Q: What surface of the target does this binder cover?

A: The target is a DUF2188 domain-containing protein from an unclassified Luteibacter. The binder, an antibody Fv, covers one face of a helix, the loop after it, and a neighbouring strand and loop. All structures and binding effects here are computed, not measured.

Q: Here are the sequences, numbered sequentially along each chain.

Target: MTAVTIYVARPSTARGLWRMTTNGRAEQFHATEGEAMKAATWLARFLEDAGEEVVVKMEAADGHWEIMRS

Starting design: VH: QVQLVESGGGVAQPGRSLRLSCAASGFTISRSVTHWVRQAPGKGLEWVAGIRSNGNKTYYTDSVKGRFTISRDNSRSTLYLDINSLRAEDTAVYYCARMKFEDFDIHFDLWGLGTLVTVSS VL: DIQVTQSPSSLSAFVGDRVTITCRASQGSEHFLNWYQQKPGRAPKLLISSLSNQQRGVPSRFTASGSGTHFTLTISSLQPEDFATYYCQQISSSQRYAFGGGTKVDIK

The two are predicted to dock like this:
Amino acid sequence: MTAVTIYVARPSTARGLWRMTTNGRAEQFHATEGEAMKAATWLARFLEDAGEEVVVKMEAADGHWEIMRS
Amino acid sequence: QVQLVESGGGVAQPGRSLRLSCAASGFTISRSVTHWVRQAPGKGLEWVAGIRSNGNKTYYTDSVKGRFTISRDNSRSTLYLDINSLRAEDTAVYYCARMKFEDFDIHFDLWGLGTLVTVSS
Amino acid sequence: DIQVTQSPSSLSAFVGDRVTITCRASQGSEHFLNWYQQKPGRAPKLLISSLSNQQRGVPSRFTASGSGTHFTLTISSLQPEDFATYYCQQISSSQRYAFGGGTKVDIK
């Protein structure tokens, strides 16, 4: 249970930005779902190559977390 | 207290072998990506080898590939570097280091004090 | 194949001077670049991680900037305890953990 989890969350404000977070406190913002998932996928591949175990989860429209990469 | 302590350095002739050890305390070594970094006297830092947190893959710089083996014993919380076919250019202080990812950053956050390997002809 | 290069290799400065150290990372923007301080006889110490994350206990006079392939570490007002050797480090996709050649900062 040492995996890094990357979260891709739906916009929470009128700004409409998608948010990417990890197990820490920092957030990165993206204009679209596609851009957010592209960034999350890149980070996941980078971390896996560096030796981390990674899970990517995306918030679905109904609010549940969908595993996109494991 | 979280720390890494290297040992096993010494003087060796070219062609001989040494095993370096790095004892980890205060954290779980089997959940960390760990590395060996060396520094020749008066020179800069050179990454040598790394091992994934689950231990299933190892990585080496080109100049040591085929001669050095990184390994880990989780029950002893110890990282190893087996140095075979020693060459004069392998003379260096050898550090072990922990790699950490946090807040979109990846870096070596914990280092040992190093152990000196001297290869004399 | 692409090395991390660091300049200058050494410099001498007075206490209070502004010091800038430059690091050129390998081509490609997808990497992390870190700065370490090393004093004689000691292991390196992480100073600033990528994204300009200053480590706890690191004085505010240390700042880092840059993107792409060009990065700088600046010490705004050099103090006696800052005389050391500084290394940048690139961490890129798998098997690339390259260090720059180092910059020795000496008292003048």

Suppose the first step changes heavy-chain Phe101 to Val and Phe104 to Asp. Does predicted binding suffer?

A: Yes, greatly. Phe101 packs against target Val4, Thr22, Leu43 and Leu47, while Phe104 covers target Met20 to Thr22, Ala26 to Gln28, and Leu43. The variant has no reliable pose, plausibly because so much hydrophobic packing disappears.

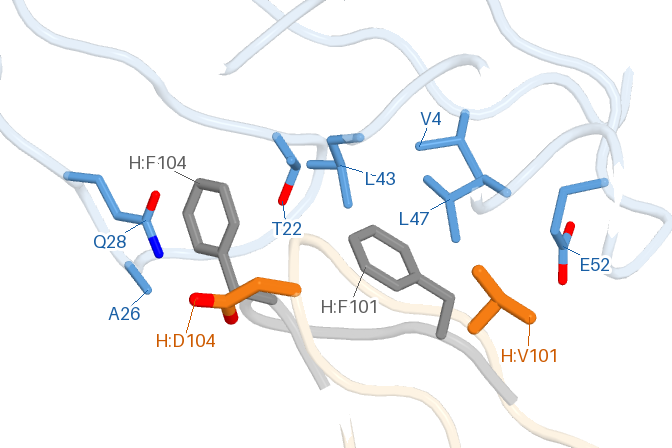
Heavy-chain Phe101 to Val and Phe104 to Asp near target Thr22 and Leu43, with old side chains gray, new ones orange and target residues blue. Only one of the repeated predictions is pictured each time, with dashes for its possible hydrogen bonds; the text follows the consensus of the predictions, so the two can differ.

Q: Does heavy-chain Phe101 to Lys with light-chain Ser92 to Tyr gain or lose affinity?

A: It loses predicted affinity. Ser92 only grazes target Phe46, and the new placement is uncertain. Lysine's charge may suit the target's leucines poorly.

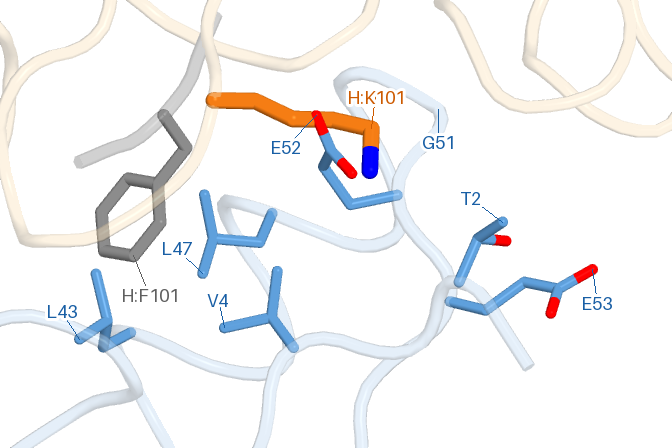
Heavy-chain Phe101 to Lys near target Leu43 and Leu47, overlaid on the earlier pose.

Q: Is heavy-chain Arg52 to Lys with light-chain Glu30 to Asp preferred over the running best?

A: No, they are predicted to bind about equally. Lys52 trades arginine's hydrogen bond to the target Glu48 backbone for packing along Asp49 to Gly51. Asp30 gives up a marginal touch on target Trp42. The starting design stays.

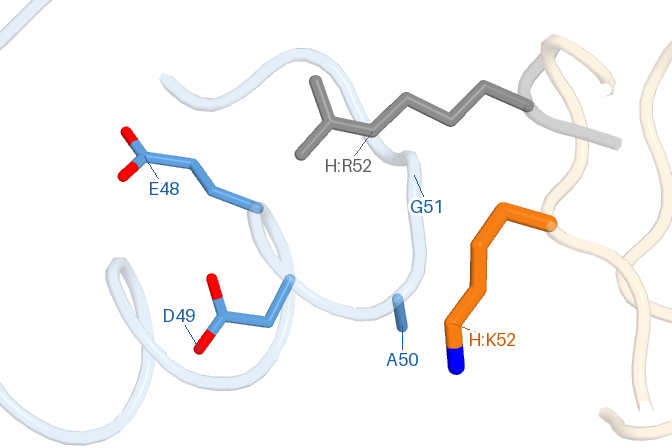
Heavy-chain Arg52 to Lys beside target Glu48 to Gly51.

Q: Would heavy-chain Ser53 to His with Phe104 to Ser make a poorer binder?

A: Yes, much poorer in the model. Ser53 hydrogen-bonds to the target Gly51 backbone, and serine at 104 probably cannot replace the ring's packing. No dependable pose emerges to separate the two effects.

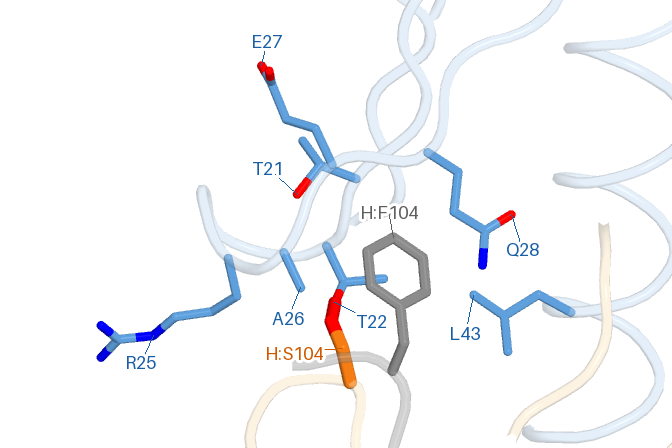
Heavy-chain Phe104 to Ser near target Thr22 and Ala26.

Q: Does affinity rise or fall with heavy-chain Phe104 to Leu and light-chain Ser92 to Asp?

A: Predicted affinity rises, and both changes carry forward. Leu104 keeps hydrophobic packing on target Met20, Thr22, Ala26 and Glu27, but covers less than the ring. Asp92 brushes target Trp42 and Phe46, and heavy-chain Arg52 loses its bond to target Glu48. These contacts do not explain the gain.

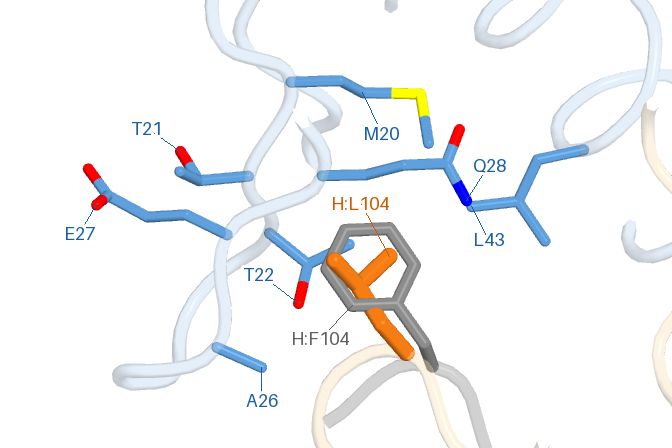
Heavy-chain Phe104 to Leu against target Met20, Thr22 and Ala26.

Q: Is heavy-chain Lys57 to Arg with Leu104 to Gln favored over the new running best?

A: No, the running best is predicted to bind far better. Lys57 forms a salt bridge with target Asp49, which arginine could preserve. The variant's pose is unresolved, but polar glutamine near target Met20 seems the likelier problem.

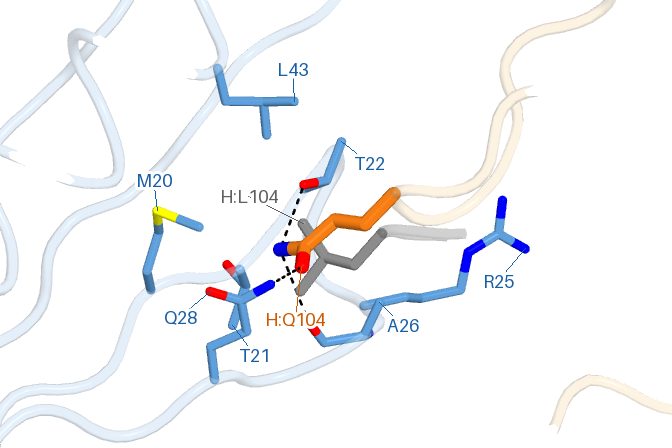
Heavy-chain Leu104 to Gln near target Met20 and Thr22.

Q: Suppose heavy-chain Asn54 becomes Thr and light-chain Phe32 becomes Gly. Is binding weaker?

A: Yes, far weaker by prediction, with no convincing pose. Asn54 hydrogen-bonds to the target Gly51 backbone, and Phe32 packs on target Trp42, which glycine has no side chain to cover. Either change could be responsible.

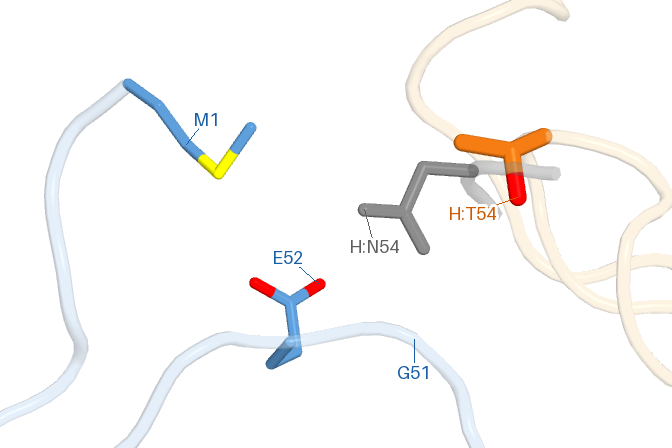
Heavy-chain Asn54 to Thr near target Gly51, overlaid on the earlier pose.

Q: Does heavy-chain Phe101 to Leu with Asp103 to Phe gain or lose affinity?

A: It loses heavily in the prediction, and its placement is unclear. Asp103 hydrogen-bonds to the backbone of target Arg25 and Ala26, which a phenyl ring cannot do. Leu101 also removes the ring against target Leu43 and Leu47.

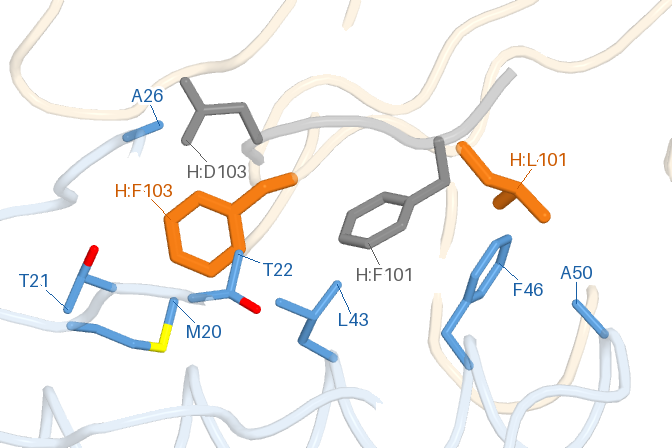
Heavy-chain Phe101 to Leu and Asp103 to Phe near target Ala26 and Leu43.

Q: Would heavy-chain Leu104 to Lys with light-chain Tyr97 to Phe be preferred?

A: No, modelled binding is far worse, without a trustworthy pose. Tyr97 only skims target Phe46, so suspicion falls on putting a charge where leucine packs against target Met20 and Ala26.

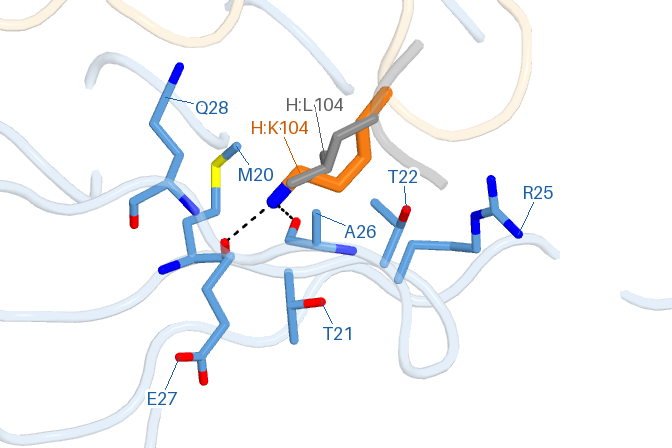
Heavy-chain Leu104 to Lys near target Met20 and Ala26.

Q: Would heavy-chain Phe101 to Val alone weaken the binder?

A: Yes, predicted binding drops sharply and no clear pose remains. Valine is hydrophobic, but probably too short to replace the ring against target Leu43 and Leu47.

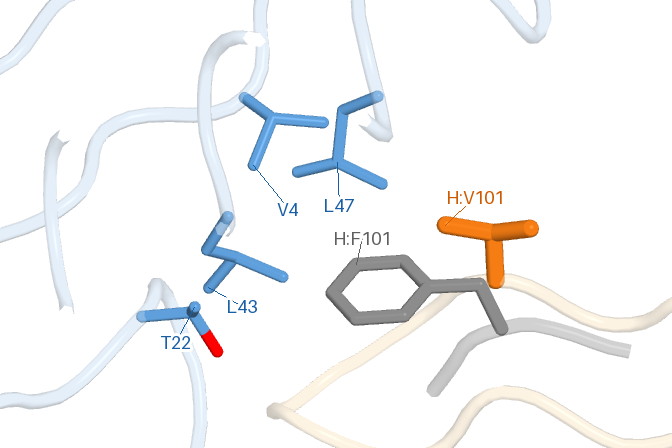
Heavy-chain Phe101 to Val near target Leu43 and Leu47.

Q: Which way does affinity move with heavy-chain Phe101 to Leu and light-chain Ser94 to Ala?

A: Down, as computed. Leu101 keeps target Leu47 but exchanges Leu43 for Phe46. Ala94 loses a faint contact with target Asp49, although heavy-chain Arg52 gains a bond to that residue's backbone. Leucine may fill this site less well than a ring.

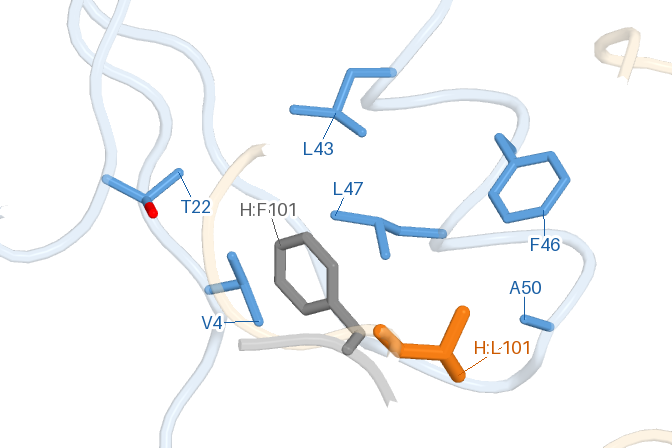
Heavy-chain Phe101 to Leu near target Leu43, Phe46 and Leu47.

Q: Is heavy-chain Lys57 to Arg with Phe101 to Tyr preferred?

A: Yes, it is predicted to bind better, and both changes are kept. Arg57 preserves the salt bridge to target Asp49. Tyr101 leaves target Leu43, packs on Phe46, Leu47, Ala50 and Glu52, and hydrogen-bonds to Glu52. Heavy-chain Arg52 also gains bonds to the target Glu48 and Asp49 backbone. A ring with a polar tip seems to suit this site, though neither change is isolated.

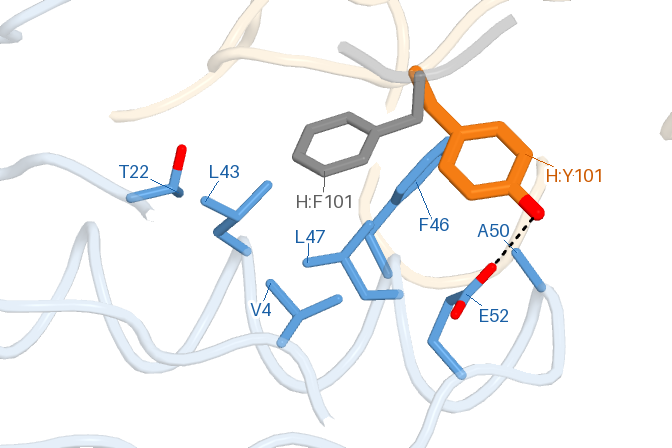
Heavy-chain Phe101 to Tyr among target Phe46, Leu47 and Glu52.

Q: Suppose light-chain Ser93 becomes Tyr. Is the binder poorer?

A: Yes, in the model. Ser93 fits against target Trp42, Arg45 and Phe46. Tyrosine instead packs on target Ala39 and Trp42 and hydrogen-bonds to Gln28 and Trp42, but the pose shifts. Heavy-chain Arg52 and Tyr59 lose their bonds to the target Asp49 backbone. That disruption apparently outweighs the new contacts.

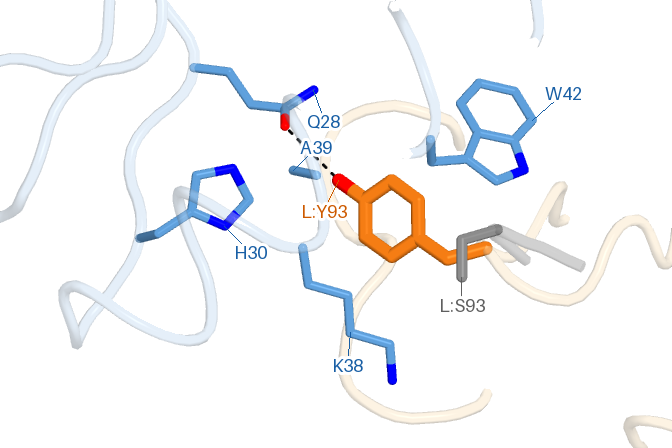
Light-chain Ser93 to Tyr near target Gln28 and Trp42, with the old binder overlaid on the new pose.

Q: Does light-chain Phe32 to Tyr gain or lose affinity?

A: It gains a great deal of predicted affinity and is kept. The ring loses target Leu43 but stays on Trp42, and its hydroxyl can explain a new hydrogen bond to target Gln28. Light-chain Ser29 now packs on target Trp42, and light-chain His31 on target Gln28.

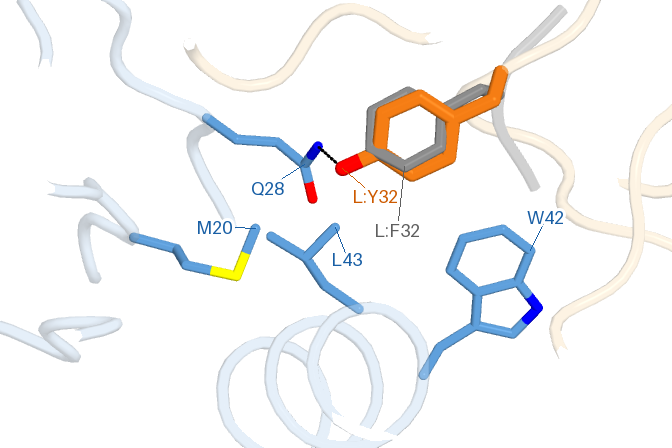
Light-chain Phe32 to Tyr beside target Gln28 and Trp42.

Q: Is heavy-chain Val33 to Ile with Ser53 to Val preferred?

A: No, predicted binding is about level, so the running best stays. Ile33 packs more firmly on target Ala50, and Val53 grazes it where serine had no steady contact. Heavy-chain Arg52 loses its contacts with target Glu48 and Gly51, perhaps cancelling any benefit.

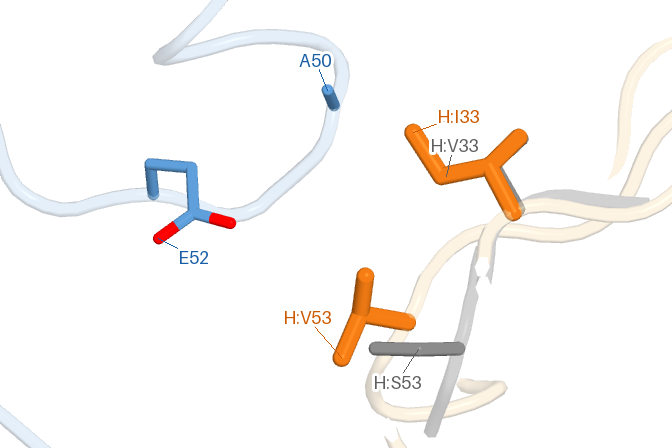
Heavy-chain Val33 to Ile and Ser53 to Val near target Ala50.

Q: Which design is best overall?

A: The one with heavy-chain Arg57, Tyr101 and Leu104, and light-chain Tyr32 and Asp92. It is predicted to bind far better than the start, with a confidently modelled interface.

Final design: VH: QVQLVESGGGVAQPGRSLRLSCAASGFTISRSVTHWVRQAPGKGLEWVAGIRSNGNRTYYTDSVKGRFTISRDNSRSTLYLDINSLRAEDTAVYYCARMKYEDLDIHFDLWGLGTLVTVSS VL: DIQVTQSPSSLSAFVGDRVTITCRASQGSEHYLNWYQQKPGRAPKLLISSLSNQQRGVPSRFTASGSGTHFTLTISSLQPEDFATYYCQQIDSSQRYAFGGGTKVDIK

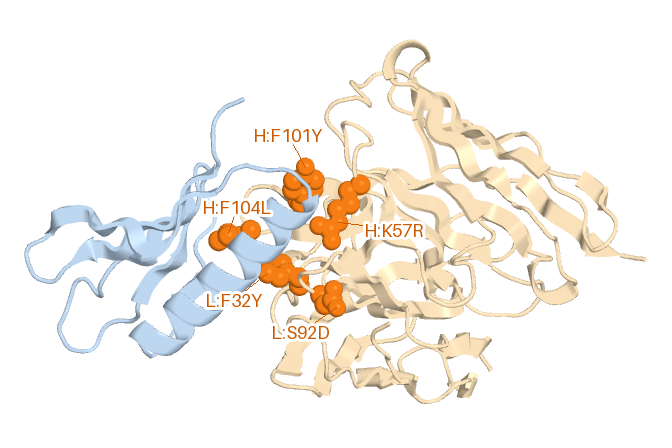
The final complex, target pale blue and binder pale orange, with changed side chains as orange spheres.

Q: What does this target want from a binder?

A: The predictions favor tyrosines that both pack and hydrogen-bond: light-chain 32 against target Trp42 and Gln28, and heavy-chain 101 against target Phe46, Leu47 and Glu52. Heavy-chain 104 suits a hydrophobe such as leucine over target Met20 and Ala26, with heavy-chain Asp103 holding the adjacent loop's backbone. Heavy-chain Arg52, Arg57 and Tyr59 supply polar contacts around target Asp49.

They disfavor valine at heavy-chain 101 and bulky tyrosine at light-chain 93. On the evidence of paired changes only, they also argue against leucine or lysine at heavy-chain 101, polar or charged side chains at heavy-chain 104, and removing the ring at light-chain 32.